The target is a CENP-V/GFA domain-containing protein from Pseudoalteromonas, and the sequence used here may be just one domain of it. The site in question combines helical, strand and loop residues, including a stretch near the C-terminus, and offers a mix of charged and hydrophobic side chains.

Target sequence: MDKCVNVKCQCGKVRGVVSCGNRLFHNRVVCYCDDCQAFVGHLAQQNVLNEYGGSDVFQVSASQLTFTHGHEEIACLTVTREGVHRWFASCCNSPLGNTMNARWPLVGLLHSCIEENLDDVVGPPSGSVFCKFANAAIPVEIKGPWSHKRVVANLVLKIVLWRLLRKNTPSPFYRQGEPLVKPYCLVDKSN

The binder is a 125-residue nanobody (VHH), numbered sequentially rather than by an antibody scheme.

Starting sequence: QVQLQESGGGLVQPGGSLRLSCAASGLTFRIPAMGWFRQAPGKEREFVAMILWASGRTDYADSVKGRFTISRDNGKNTVYLQMDSLKPEDTAVYYCAARVPAPPPGGVVTLEWSWGQGTQVTVSS

Co-folded model of the target and the binder:
């Protein structure tokens, strides 16, 4: 019995499935970075963030995610030119997730596009990262039990494991090393 | 079509200050970003500053960090560039710019800069 969660954009055109039965191949954190906030703000989806500006991120390997419907609606942007690839459903401006590149196995899915309550499936977020960018002081009870260093260390170890196991392929976002959709950049300093 | 109207340029002595304004009209209800570029005589247009509209995040060229401040008026489609500690090398035509969606063939969303007419800033003793 493999646990699965369903990915769905707000209007239902984009749909996918994530396999998440093995805790070695997922992680869950709250991210307060200003680029994550800029991404969600650009889409006019600030309700995705918690009241302190945090995104609830479900981190999985690329091979665990498969889109089943609405591939043509999937779009990509970056906040800065060399930044993280930020994927969204253009049909309804629903944020989906974040990736670095085709070799990097990590997909950071936003809980807002996951139908199931992740607390029930995988448990609450282990901790928080980039808290200095939060809109206000974050209450201790919502930061999660792990220190920033422990959260980062655990993630690095999982990324190394996923890379060794080639969990970056097949990818829902990349083919032959290139993004399936060419990203556009919000902070473009070239004329 | 978006239209950008700059104001606030002029002549100022070294070490002085100016405040540029740019009012945008004809915009869609959501603007990704606005900013300022400049072009000195005989040089290419260069980035000065920008602000992401929704988040308020700012970004600056290294040559102006600490001296220039970009801001916006929430509720009006207007950005400001406060220029302090002006130097002769800041002399240029300053262009207001807005990131606007460009629907390309094939349905891929892209962004491009839309430009104002420019306002002259001259820093001279």
């Amino acid at each position: 019995m493999d646990k699965c969660v369903n990915v769905k954009c707000q209007c239902g055109k984009v749909r996918g499935v994530v396999s998440c039965g093995n805790r070695l191949f997922h992680n869950r954190v709250v991210c307060y970075c200003d680029d994550c906030q800029a991404f969600v703000g650009h889409l006019a989806q600030q309700n995705v963030l918690n009241e302190y500006g945090g995104s609830d991120v479900f981190q999985v390997s690329a091979s665990q995610l498969t889109f089943t419907h609405g591939h043509e609606e999937i779009a990509c942007l970056t906040v800065t030119r060399e930044g993280v690839h930020r994927w969204f459903a253009s049909c309804c401006n629903s944020p989906l997730g974040n990736t670095m590149n085709a070799r990097w196995p990590l997909v950071g899915l936003l809980h807002s596009c996951i139908e199931e309550n992740l607390d029930d499936v995988v448990g609450p977020p282990s901790g928080s990262v980039f808290c200095k960018f939060a809109n206000a002081a974050i209450p201790v009870e919502i930061k999660g039990p792990w220190s920033h260093k422990r959260v980062v260390a655990n993630l690095v170890l999982k990324i190394v494991l996923w890379r060794l196991l080639r969990k970056n392929t097949p990818s829902p976002f990349y083919r032959q090393g290139e993004p399936l959709v060419k990203p556009y950049c919000l902070v473009d300093k070239s004329n | 079509q978006v239209q950008l109207q700059e104001s606030g340029g002029g002549l100022v002595q070294p070490g002085g200050s100016l405040r540029l304004s740019c009012a945008a009209s004809g915009l869609t209800f959501r603007i990704p970003a606005m900013g300022w570029f400049r072009q000195a005589p005989g040089k290419e247009r260069e980035f000065v500053a920008m602000i992401l509209w929704a988040s308020g995040r700012t970004d600056y060229a290294d040559s102006v960090k600490g001296r220039f401040t970009i801001s916006r008026d929430n509720g009006k489609n207007t950005v400001y560039l406060q220029m302090d500690s002006l130097k002769p090398e800041d002399t240029a035509v300053y262009y207001c710019a807005a990131r606007v969606p460009a629907p390309p063939p094939g349905g891929v969303v892209t962004l491009e800069w839309s430009w104002g007419q420019g306002t002259q800033v001259t820093v001279s003793s």

All structures and outcomes here are computed rather than measured, with each mutation's effect inferred from how a predicted interface is rated. Every candidate is built on the best design so far, called the reference, and compared with it. Mutations are always in the binder. The first reference is the starting design, which the calculation cannot place on the target with confidence.

The first candidate, A33→F + L52→S + S55→T, ranks worse. It adds an aromatic ring to CDR1, while in CDR2 it swaps a leucine for a small polar residue and gives a serine an extra methyl group. Neither design has a reliable pose, so contacts cannot explain the drop. The starting design remains the reference.

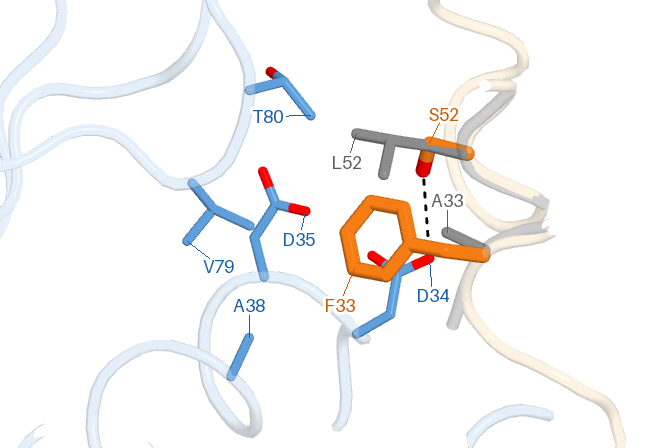
A33→F and L52→S near target D34, D35, A38, V79 and T80, with the old binder laid onto the new pose; in close-ups, old side chains are gray, new ones orange and target residues blue. Each close-up shows one of several predicted models, with close polar atoms joined by dashes; the description keeps to bonds found in a majority of the models.

Next comes M50→Y + R99→H + L111→W, which is disfavored by the calculation. Three flexible side chains, one in CDR2 and two in CDR3, become rings, and position 99 loses most of its positive charge. The binder's placement stays uncertain, and no single mutation can be blamed.

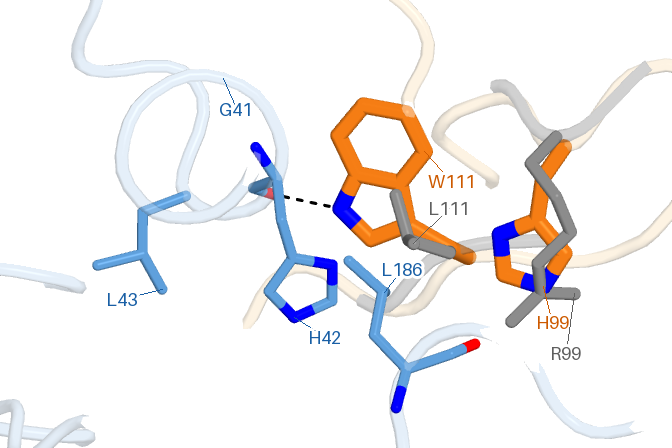
L111→W and R99→H near target G41, H42, L43 and L186, with the old binder laid onto the new pose.

With S55→D + R99→A + L111→K, computed binding goes down. CDR2 gains an acid, and CDR3 loses a positive charge at one position while gaining one at another. There is again no trustworthy interface in which to look for a cause.

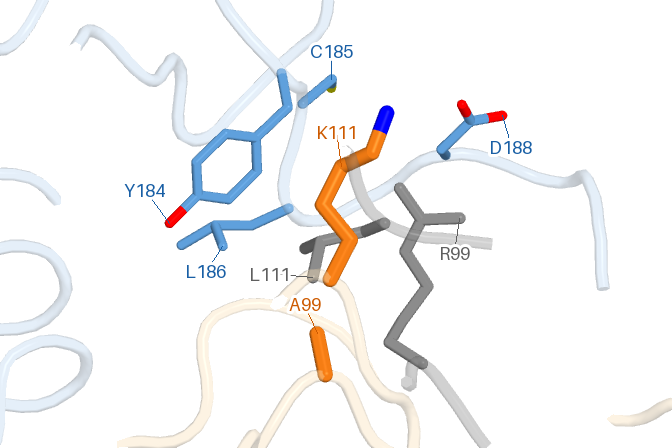
L111→K and R99→A beside target Y184, C185, L186 and D188.

The combination L52→R + D59→N + R99→K is expected to hurt. It makes CDR2 more positive and keeps the charge at CDR3 position 99 on a different side chain. The pose is still unresolved, leaving the result unexplained and the reference unchanged.

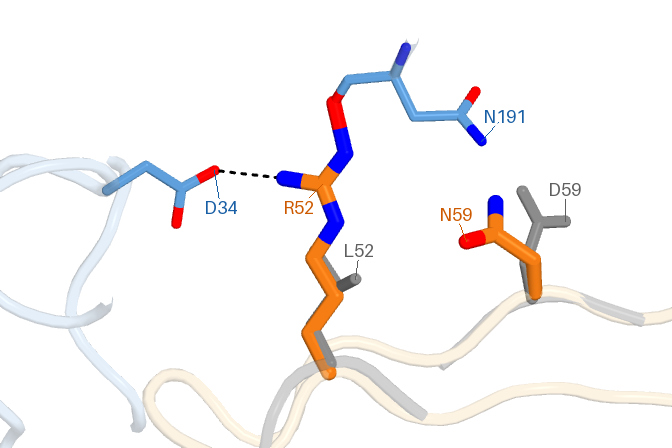
L52→R and D59→N near target D34 and N191, with the old binder laid onto the new pose.

W113→N, a single mutation at the end of CDR3, ranks better and becomes the reference. The binder now takes up a definite position, with N113 just brushing target D188 and S190. Such light contact hardly explains the gain alone. One possibility is that the bulky tryptophan obstructs the approach to this polar stretch, where a small amide fits comfortably.

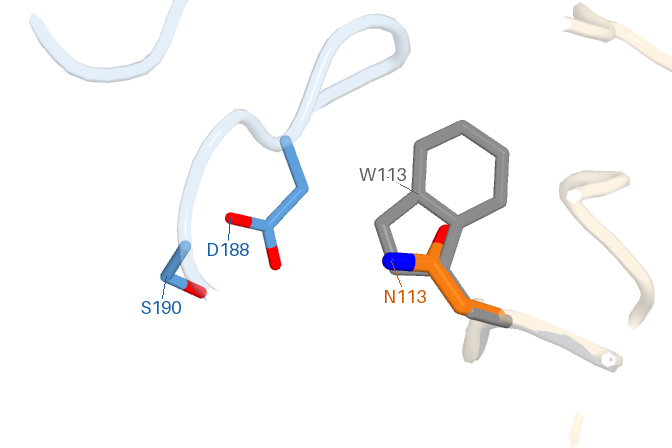
W113→N beside target D188 and S190.

In CDR2, M50→R + S55→R + R57→G is predicted to destabilize the complex severely. In the reference, M50 rests against target V187, S55 against target A38, and R57 forms a salt bridge with target D35. The candidate has no dependable pose. Glycine cannot keep that bridge, and the two new arginines bring charge to nonpolar contacts, so any of the three could contribute.

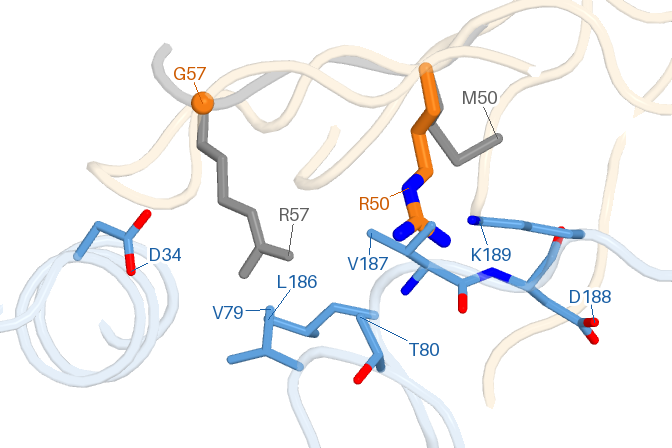
M50→R and R57→G laid onto the reference pose, near target D34, V79, T80 and L186 through K189.

P101→V, alone in CDR3, ranks far worse. P101 has no consistent contact with the target, so lost contacts do not explain why the pose becomes uncertain. Proline restricts the backbone, and in this sequence it may help hold the loop in a useful shape.

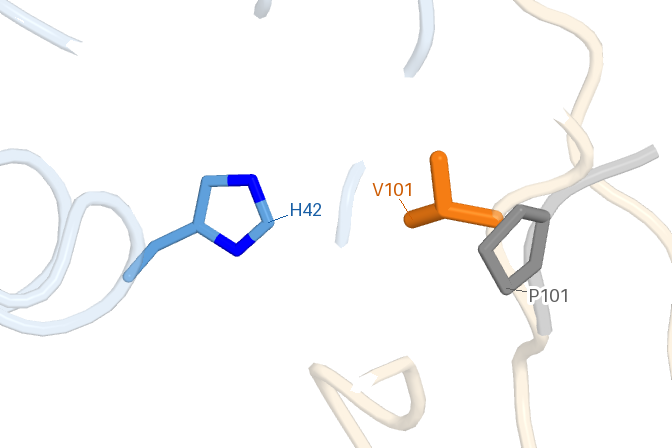
P101→V laid onto the reference pose, near target H42.

For A54→S + T110→S + L111→S, computed binding falls sharply. In the reference, CDR2's A54 sits against target G41, while in CDR3, T110 grazes target Y184 and L111 lies against target Y184 and L186. With three serines, the binder no longer settles into place. Losing nonpolar surface is a plausible cause, though the mutations cannot be separated.

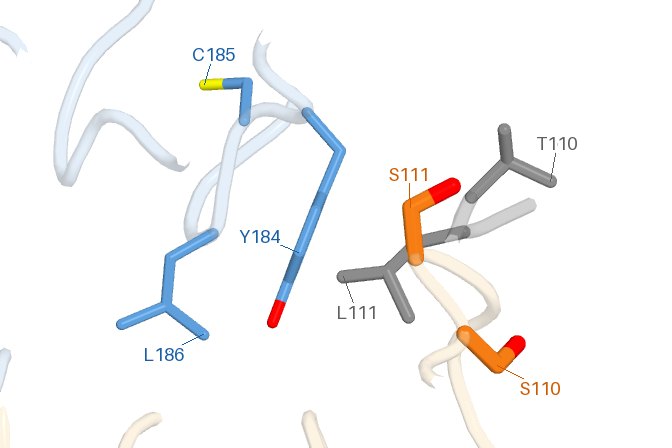
L111→S and T110→S beside target Y184, C185 and L186.

M50→Y + A54→N + V109→I is favored by the calculation, and all three are carried forward. In CDR2, Y50 keeps methionine's contact with target V187 and also reaches target K189, whose long side chain suits packing against a ring. N54 stays against target G41 and adds a hydrogen bond to its backbone. In CDR3, the slightly larger I109 touches target F88 as well as Y184.

These additions apparently outweigh the loss of a salt bridge between binder R99 and target D188, but none can claim the credit alone. M50→Y also appeared in an earlier, disfavored candidate, a reminder that a group's outcome is no verdict on each member.

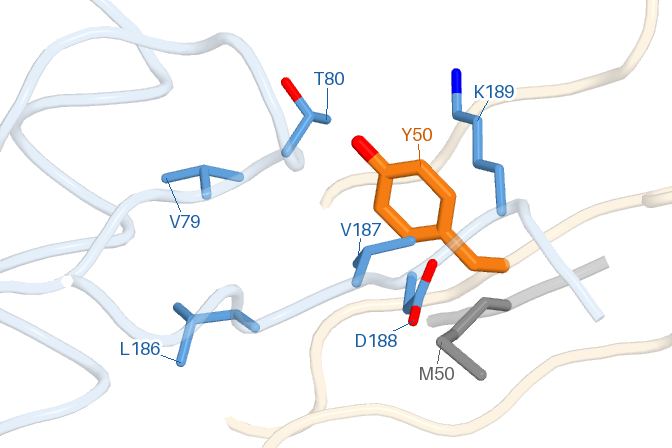
M50→Y near target V79, T80 and L186 through K189.

Within CDR3, P101→V + P103→K + L111→A is predicted to stabilize the complex and becomes the new reference. Neither proline had a lasting target contact. Now V101 lies against target Y184, and K103 forms a salt bridge with target E73 and a hydrogen bond to target S90. The smaller A111 keeps its contact with target Y184 but gives up L186.

Elsewhere, binder R99 regains its bridge to target D188 while losing a hydrogen bond to the backbone of target L186, and binder S55 leaves target A38. P101→V was strongly disfavored alone in an earlier reference, so its effect probably depends on the surrounding sequence. Trimming L111, for example, might make room for valine beside the target's tyrosine.

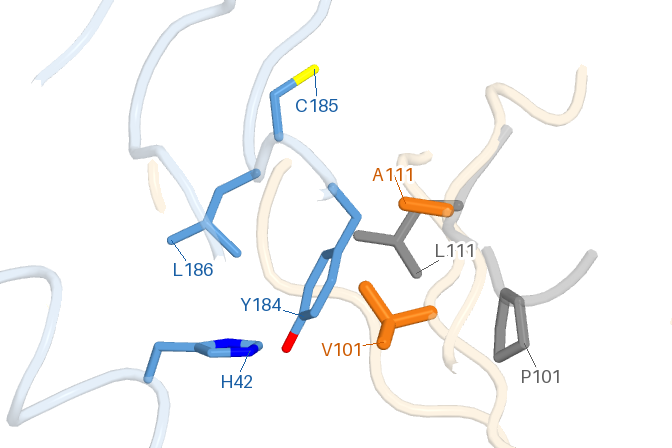
L111→A and P101→V near target H42, Y184, C185 and L186.

The calculation strongly disfavors L52→P + N54→S + R99→H, which leaves the binder without a clear pose. In the reference's CDR2, L52 contacts target V187 and N54 bonds to the backbone of target G41. In CDR3, R99 hydrogen-bonds to the backbone of target C185, lies along target L186 and pairs with target D188. The shorter replacements may fall short of these partners, and proline could also distort CDR2.

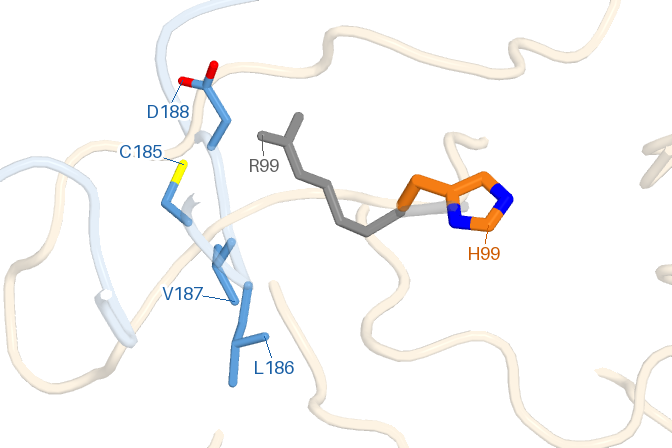
R99→H laid onto the reference pose, near target C185 through D188.

N54→V + R99→G + K103→R is expected to hurt badly. Valine's side chain cannot make N54's hydrogen bond to target G41, and glycine removes the side chain at 99 altogether. Arginine at 103 keeps the charge that pairs with target E73, making it the mildest change chemically, but with the pose no longer reliable its own effect is unknown.

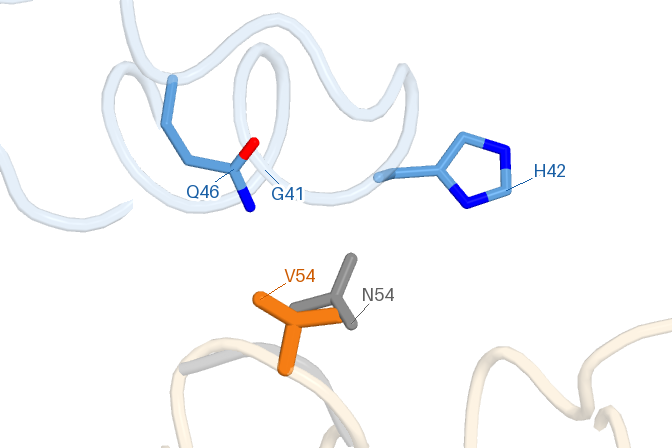
N54→V laid onto the reference pose, near target G41, H42 and Q46.

With R99→W by itself, computed binding drops steeply. The calculation can no longer place the binder with confidence, and this time the loss traces to one CDR3 position. Tryptophan offers plenty of surface for target L186 but no charge for target D188. Arginine's combination of reach, charge and hydrogen bonding seems to be what suits this spot.

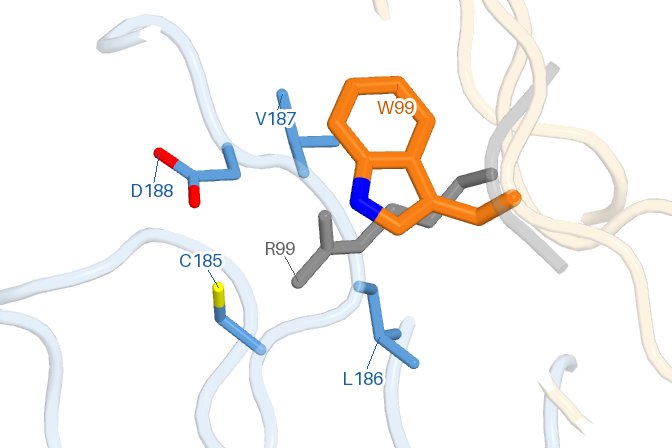
R99→W laid onto the reference pose, near target C185 through D188.

R57→V + A111→Y + N113→T ranks much worse. In this reference, CDR2's R57 forms salt bridges with target D34 and D35, while in CDR3, A111 touches target Y184 and N113 hydrogen-bonds to the backbone of target D188. No convincing pose survives. Valine cannot pair with the acids, tyrosine may crowd position 111, and threonine may be too short for the backbone bond.

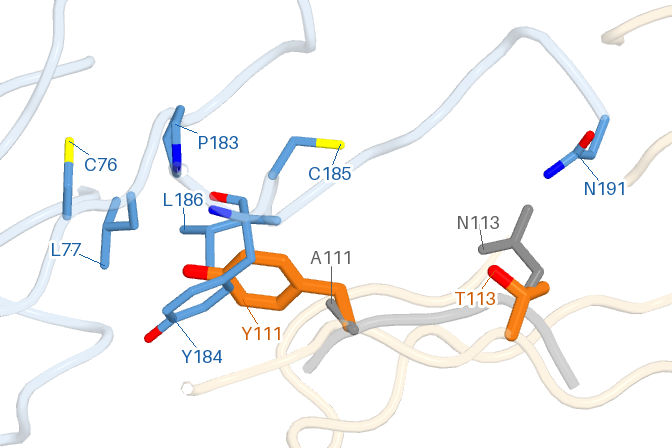
A111→Y and N113→T laid onto the reference pose, near target C76, L77, P183 through L186 and N191.

P32→L, in CDR1, is predicted to weaken the complex greatly. Here the binder keeps a defined pose. P32 sits against target H42 and L186, whereas leucine keeps L186 and trades H42 for target Y184. Farther away, binder N54 loses both its packing and its hydrogen bond with target G41, and binder R99 loses its bridge to target D188. The larger residue appears to shift the binder enough to disturb the other two CDRs.

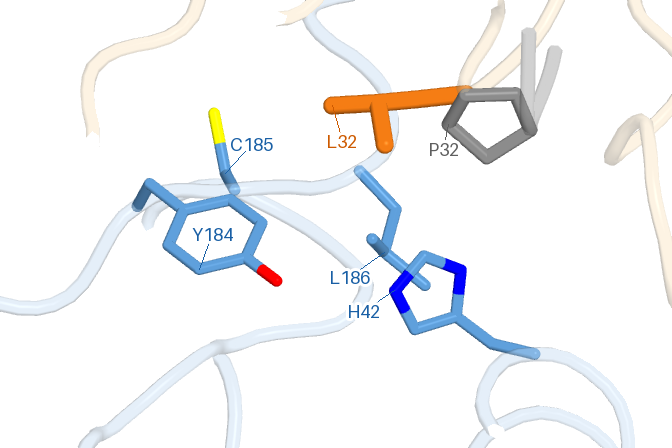
P32→L beside target H42, Y184, C185 and L186.

L52→H, in CDR2, is heavily disfavored. Leucine makes a hydrophobic contact with target V187, and with histidine the binder's position becomes uncertain. A flat, polar ring is probably a poor match for the target's valine.

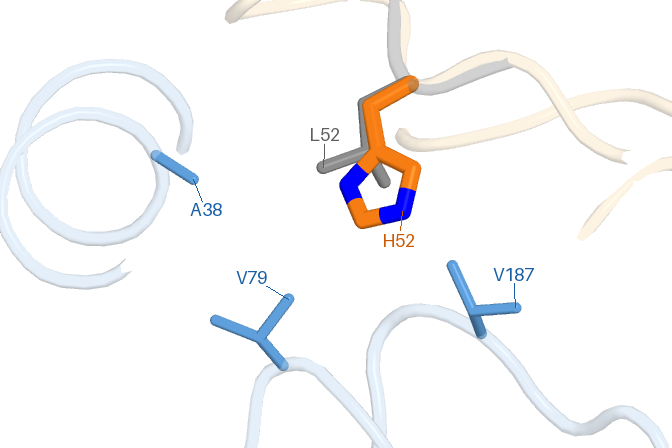
L52→H laid onto the reference pose, near target A38, V79 and V187.

The best design overall carries M50→Y + A54→N + P101→V + P103→K + V109→I + L111→A + W113→N. It ranks far better than the start and has a confidently predicted interface, though whether it really binds is unknown.

Final sequence: QVQLQESGGGLVQPGGSLRLSCAASGLTFRIPAMGWFRQAPGKEREFVAYILWNSGRTDYADSVKGRFTISRDNGKNTVYLQMDSLKPEDTAVYYCAARVVAKPPGGVITAENSWGQGTQVTVSS

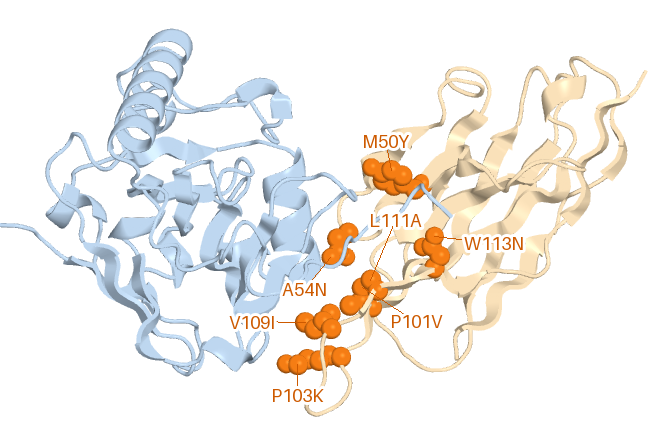
The whole final complex, with the target pale blue, the binder pale orange and side chains that differ from the start as orange spheres.

The predictions favor a binder that covers the target's C-terminal stretch with nonpolar side chains and matches nearby charges. Compact aliphatic residues at binder positions 101, 109 and 111 gather around target Y184. Binder P32 meets target L186 and H42, while binder L52 and Y50 cover target V187. The framework's aromatic F37, F47 and W115 extend the packing to target K189 and N191.

Around this core, the modelled interface pairs binder R99 with target D188, binder R57 with target D34 and D35, binder K103 with target E73, and binder D59 with target K189. Small amides at binder positions 54 and 113 bond to the backbone of target G41 and D188, and binder R30 hydrogen-bonds to target H42.

The clearest guidance comes from single mutations. The predictions favor keeping arginine at 99, leucine at 52 and proline at 32, and avoiding tryptophan at 99 or 113, histidine at 52 and leucine at 32. The other adopted mutations are supported only as groups and are best kept together, especially valine at 101, which is favored only in the company of other changes.